Designing an antibody against Cas2

The starting design is an antibody Fv, a heavy and a light variable domain, set against the CRISPR-associated endoribonuclease Cas2. All structures and binding effects described here come from computation, and none from the laboratory.

Target: MKNMRCIYVVYDIQDDGLRSNLANILLFYGLHRVQYSVFNGLISMEDKYNLLREINSLSIGKEDKIHIFDLCKNCMSNAIMIGKIDEGKEHIIF

Starting design: VH: EVQLVESGGGLVQPGGSLRLSCAASGFTISRSGIHWVRQAPGKGLEWVGLIFLRNGETIYDPKFQDRATISADNSKNTAYLQMNSLRAEDTAVYYCARQVTFYRFYWGQGTLVTVSS VL: DIQMTQSPSSLSASVGDRVTITCRASRDIGKYLNWYQQKPGKAPKVLIYYANKLEEGVPSRFSGSGSGTDYTLTISSLQPEDFATYYCLQFNDMPFTFGQGTKVEIK

Binder residues carry the prefix H: for the heavy chain or L: for the light chain, and target residues carry none. Numbering runs sequentially along each chain and follows no antibody scheme.

The Fv sits along a helical stretch of the target from G17 to Y29. In CDR-H2, H:F52 rests against L27 and F28, H:R54 reaches from F28 across to D47, and H:N55 hydrogen-bonds to the backbone of L27 and L31. H:R31 forms salt bridges with E46 and D47. From CDR-H3, H:Q99 touches F28, and H:F102 lies over N21, N24, I25 and F28. The light chain meets G17, S20, N21 and N24. This design is the current lead until a variant does better.

The first variant combines F to S at position H:52 with M to S at position L:94. According to the prediction, the pair makes the binder worse at holding the target. The phenyl ring covered L27 and F28, the methionine lay against N24, and the variant has no reliable modelled placement. Serine is probably too small to replace that surface, though the loss cannot be assigned to either mutation alone.

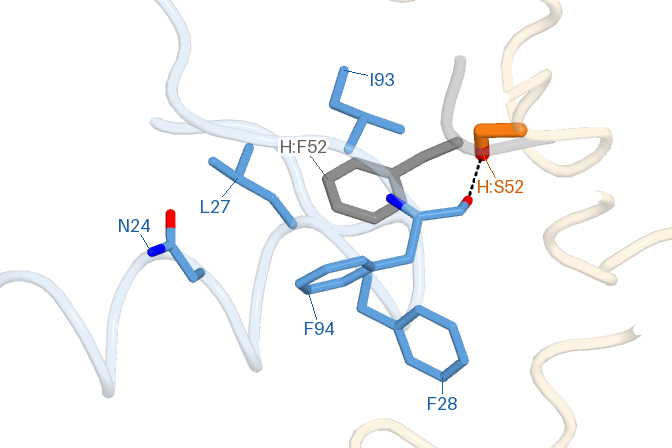
F to S at position H:52 near N24, L27 and F28, with the old side chain in gray, the new one in orange and target residues in blue. Only one of the repeated predictions is pictured each time, with dashes for its possible hydrogen bonds; the text counts only contacts that most of the models share.

Next comes D to H at position L:93. On this prediction, binding would be about the same. Histidine hydrogen-bonds to S20 as aspartate did, and the backbone of L:N92 gains a bond to that serine. The negative charge seems dispensable here, and the lead is unchanged.

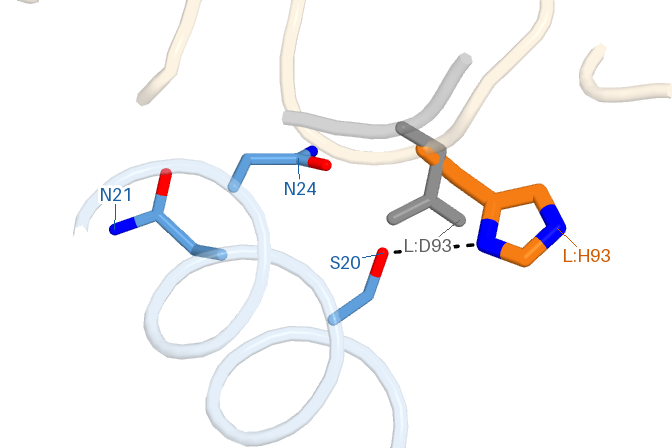
D to H at position L:93, beside S20, N21 and N24.

For the binder carrying R to G at position H:54 and I to L at position H:59, predicted association is strongly disfavored relative to the current lead. The arginine lay along F28, Y29 and G30, hydrogen-bonded to the F28 backbone and paired with D47, whereas the isoleucine only grazed L27. No dependable arrangement emerges for the variant. Glycine has no side chain to do the arginine's work, making it the likelier cause.

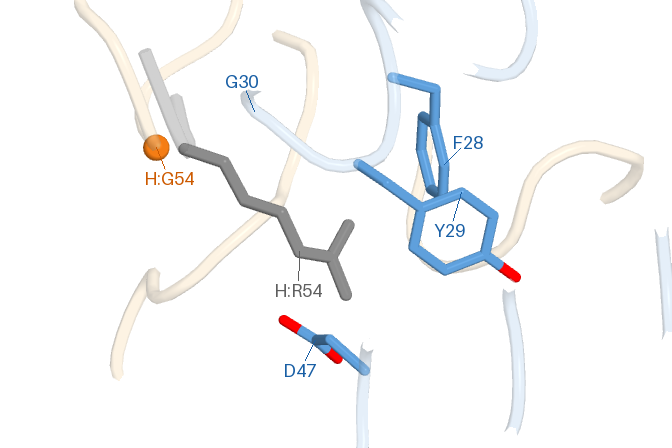
R to G at position H:54, with F28, Y29, G30 and D47.

Combining F to W at position H:52 with V to M at position H:100 greatly weakens predicted binding. Both original residues touched F28, the valine only lightly, and the new complex cannot be modelled with confidence. Both replacements are larger, so crowding around F28 is a plausible explanation, although either could be responsible.

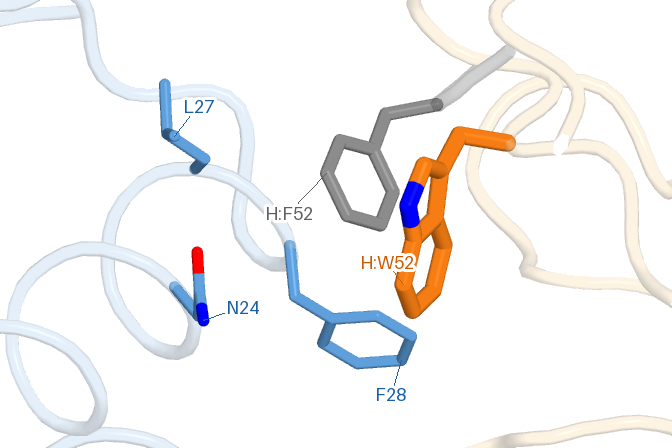
F to W at position H:52, near N24, L27 and F28.

The binder bearing F to Y at position L:91 is predicted to perform like the current lead. Phenylalanine just brushed N21 and N24, and tyrosine makes no lasting contact with the target. The added hydroxyl apparently finds no partner there, and the mutation is not kept.

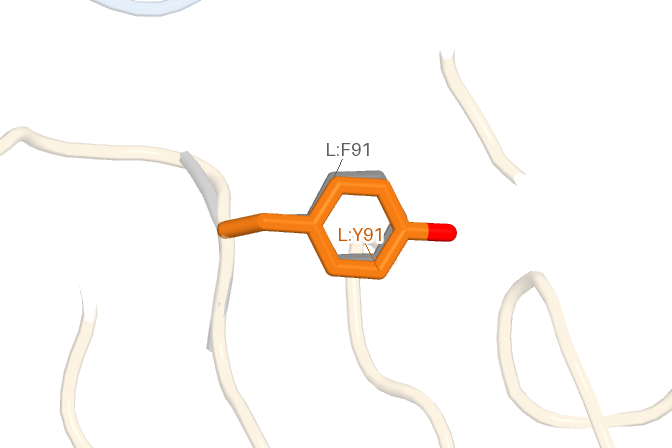
F to Y at position L:91, with no target residue close enough to draw.

With R to S at position H:54, the modelled grip on the target is far looser than before. The arginine's contacts from F28 to G30 and its salt bridge to D47 give way to an uncertain placement. This single mutation shows that losing the arginine is enough for a large drop. Serine presumably lacks both the reach and the charge to span this patch.

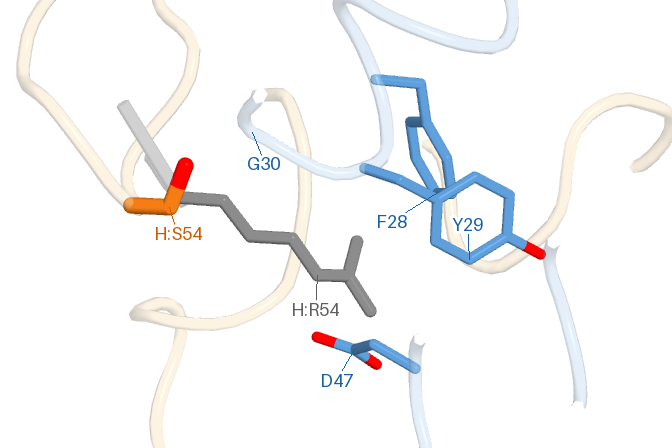
R to S at position H:54, with the variant laid onto the earlier design's pose beside F28, Y29, G30 and D47.

According to the prediction, G to Y at position H:33 makes the binder much worse at holding the target. Glycine was in slight contact with F28, and the tyrosine variant settles into no trustworthy pose. A glycine this close to the target may be leaving room that a large ring would obstruct.

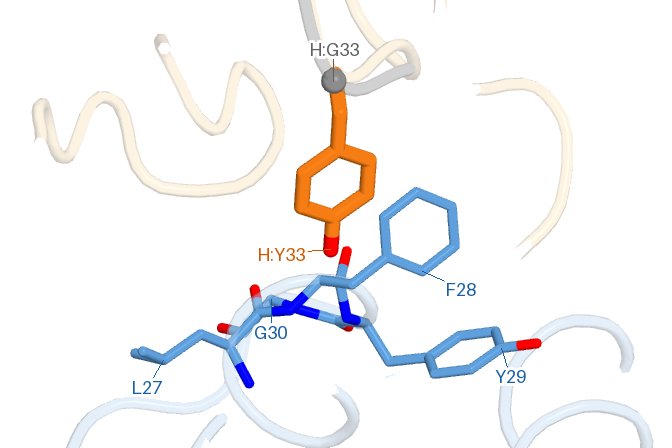
G to Y at position H:33, with the variant laid onto the earlier design's pose beside L27, F28, Y29 and G30.

Another variant pairs F to Y at position H:52 with V to S at position H:100. On this prediction, binding would be stronger. Tyrosine keeps the ring against L27 and F28, serine grazes F28 as valine did, and L:D93 loses its hydrogen bond to S20. These contacts do not explain the gain, and neither mutation can be credited separately. Both are carried forward in the new lead.

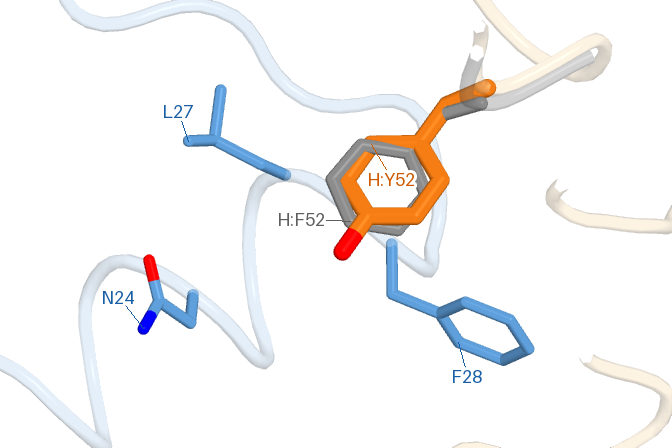
F to Y at position H:52, alongside N24, L27 and F28.

For the binder carrying Y to V at position H:52, computed association is heavily disfavored relative to the current lead. Valine still touches L27 but no longer reaches F28. Nearby, H:I59 settles against L27, and H:N55 trades its bonds to the L27 and L31 backbone for bonds to G30 and H32. The ring seems needed both to cover F28 and to keep the loop seated.

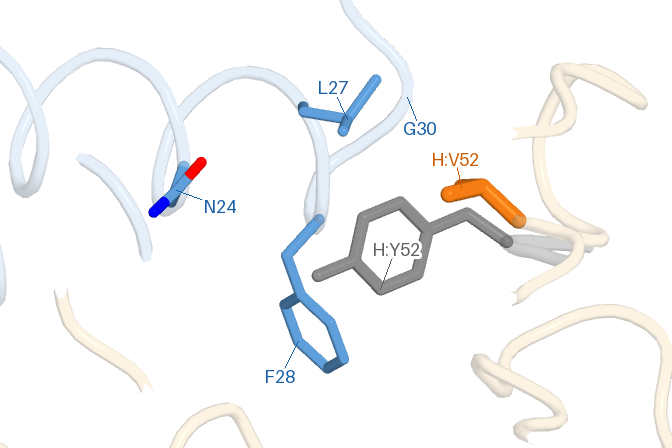
Y to V at position H:52, with N24, L27, F28 and G30.

Changing R to N at position H:31 has essentially no effect on predicted binding. The salt bridges to E46 and D47 disappear, leaving only glancing contact with F28 and D47. Exposed ion pairs often contribute little because water competes for both charges, which may be the case here. The current lead keeps its arginine.

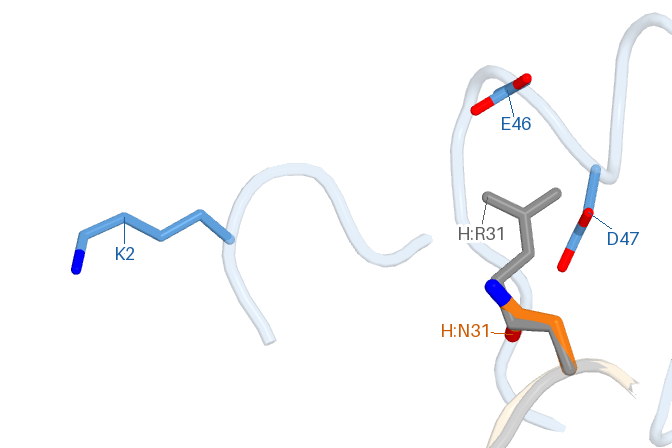
R to N at position H:31, near K2, E46 and D47.

The binder bearing N to F at position L:92 is predicted to outperform the current lead. Asparagine touched N21 and hydrogen-bonded to the G17 backbone, while its own backbone bonded to N24. Phenylalanine lies against G17 and N21, and the backbone bond moves to N21. Glycine leaves a helix surface open, which may suit a flat ring.

The neighbors adjust too. H:Y52 now touches and hydrogen-bonds to N24, and L:R27 pairs with D15, while L:Y32 loses its hydrogen bond to N21 and L:M94 leaves N24. The gain may partly reflect this reseating. The variant becomes the current lead.

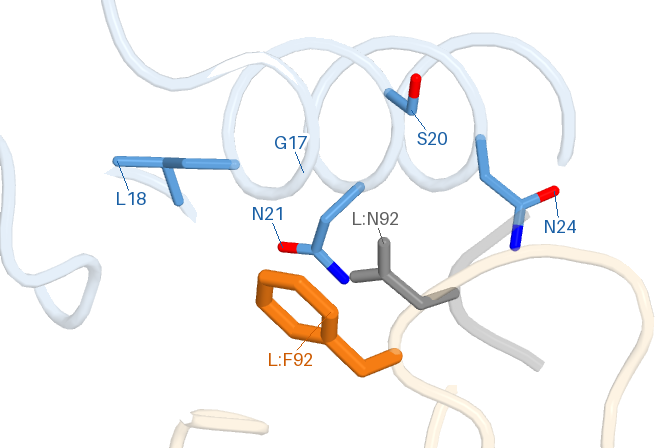
N to F at position L:92, among G17, L18, S20, N21 and N24.

With T to I at position H:58, the predicted grip is no tighter or looser than before. Neither side chain keeps contact with the target, so exchanging a hydroxyl for more hydrocarbon probably goes unfelt at the interface. Threonine stays.

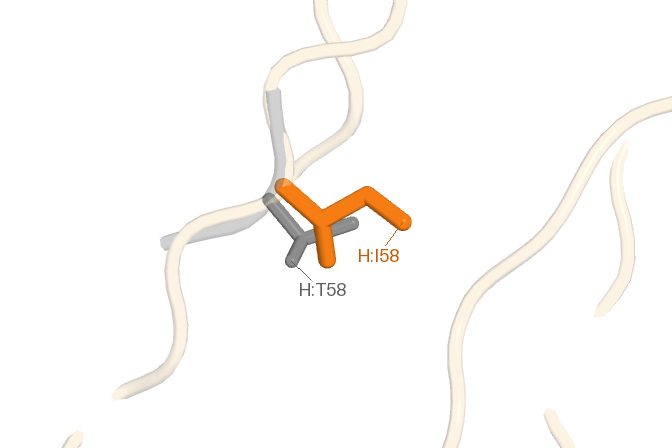
T to I at position H:58, with no target residue near enough to show.

According to the prediction, Y to I at position H:52 together with Y to F at position L:32 makes the binder far worse at holding the target. Isoleucine retains F28 but loses L27 and N24, including the hydrogen bond. The light-chain ring stays on N21 and adds L58. CDR-H3 gains hydrogen bonds to E54, but H:N55 loses its bonds to the L27 and L31 backbone, and H:R31 parts from D47. The resemblance to the valine variant points toward H:52, without clearing L:32.

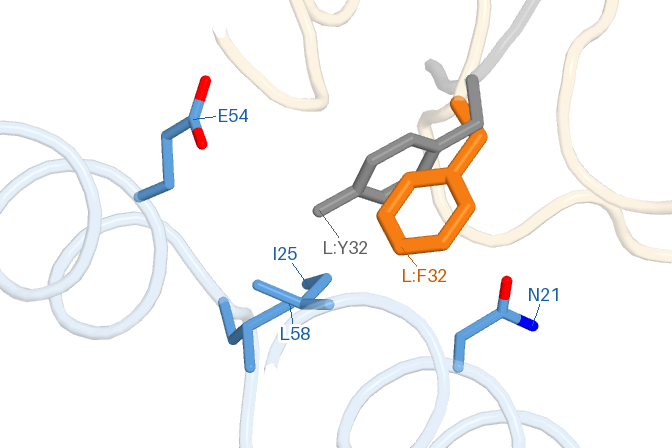
Y to F at position L:32, with N21, I25, E54 and L58.

The next variant carries F to P at position H:102 and F to Y at position L:92. On this prediction, binding would be weaker. Proline keeps F28 and touches Y29 and E54, but gives up N24 and I25. Tyrosine preserves the phenylalanine's contacts and adds L18, hydrogen-bonding to its backbone. Elsewhere, H:Y52 leaves N24 and L:R27 leaves D15. Proline's small ring and constrained backbone may be the problem, but the mutations are not tested apart, and neither is kept.

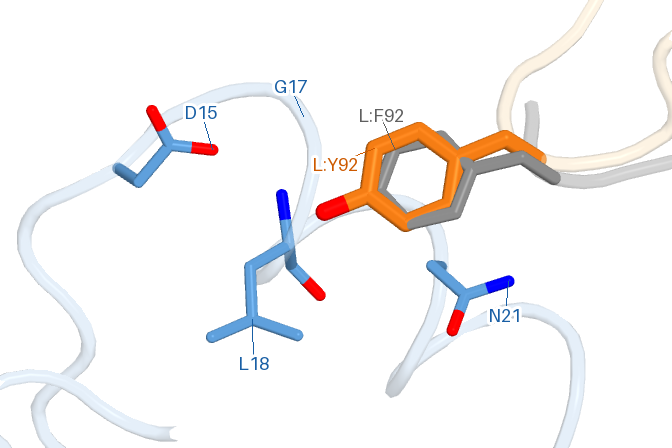
F to Y at position L:92, near D15, G17, L18 and N21.

For the binder carrying Y to R at position H:52, predicted association is far less favorable than for the current lead. Tyrosine covered N24, L27 and F28 and hydrogen-bonded to N24, while the arginine variant has no convincing placement. A flexible, charged side chain is probably a poor match for this largely nonpolar patch.

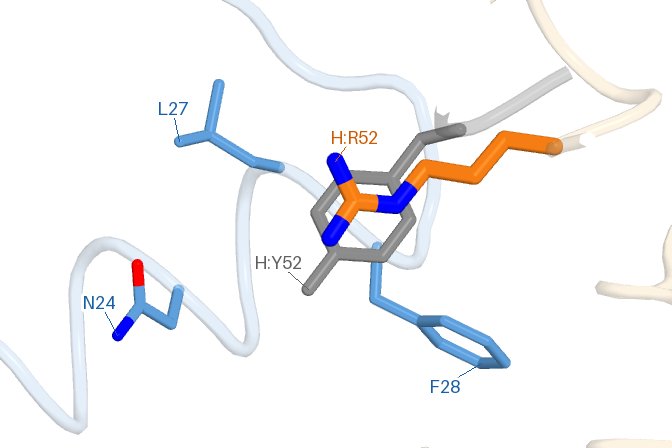
Y to R at position H:52, beside N24, L27 and F28.

Changing Y to R at position H:103 improves predicted binding. Tyrosine lay against E54 and hydrogen-bonded to it. Arginine stays against E54, forms a salt bridge with it and reaches S57 with a hydrogen bond, while L:Y32 gains contact with E54 and L58. A long, positive side chain seems well matched to an acid with a hydroxyl nearby. This variant takes the lead.

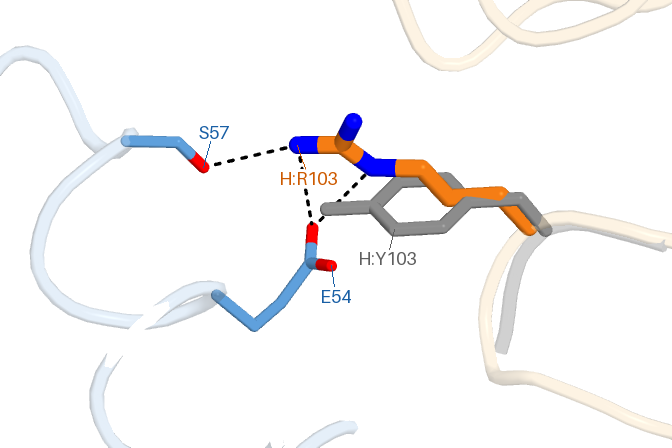
Y to R at position H:103, with E54 and S57.

The best design overall therefore carries H:Y52, H:S100, H:R103 and L:F92. It is predicted to bind far better than the starting design, and its interface is modelled with confidence.

Final design: VH: EVQLVESGGGLVQPGGSLRLSCAASGFTISRSGIHWVRQAPGKGLEWVGLIYLRNGETIYDPKFQDRATISADNSKNTAYLQMNSLRAEDTAVYYCARQSTFRRFYWGQGTLVTVSS VL: DIQMTQSPSSLSASVGDRVTITCRASRDIGKYLNWYQQKPGKAPKVLIYYANKLEEGVPSRFSGSGSGTDYTLTISSLQPEDFATYYCLQFFDMPFTFGQGTKVEIK

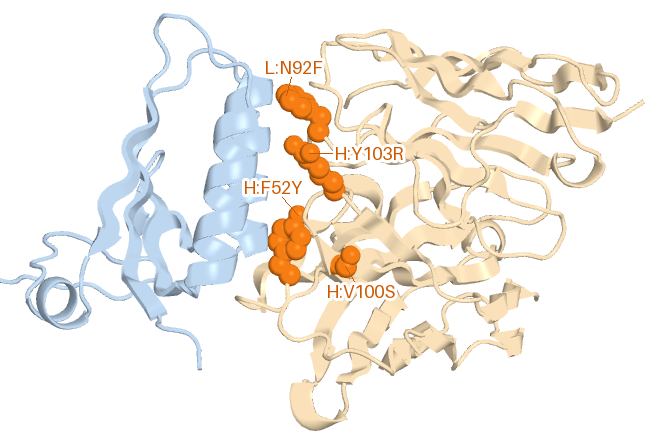
The whole final complex, with the target in pale blue, the binder in pale orange and side chains that differ from the start as orange spheres.

For this target, the predictions favor aromatic rings along the helix: tyrosine or phenylalanine at H:52 over L27 and F28, and phenylalanine at L:92 against G17 and N21. They also favor keeping H:F102 over N24, I25 and F28, though that evidence comes from a paired change. Arginine suits H:54, where it spans F28 to D47, and H:103, where it meets E54 and S57. H:N55 accompanies these with backbone hydrogen bonds but is itself untested.

The predictions argue against small, branched or charged replacements at H:52, a short side chain at H:54 and a large ring at H:33. Tryptophan at H:52 with methionine at H:100 also fares badly. The changes tried at H:31, H:58, L:91 and L:93 make little computed difference, so the favored design rests mainly on well-fitted rings and well-placed arginines.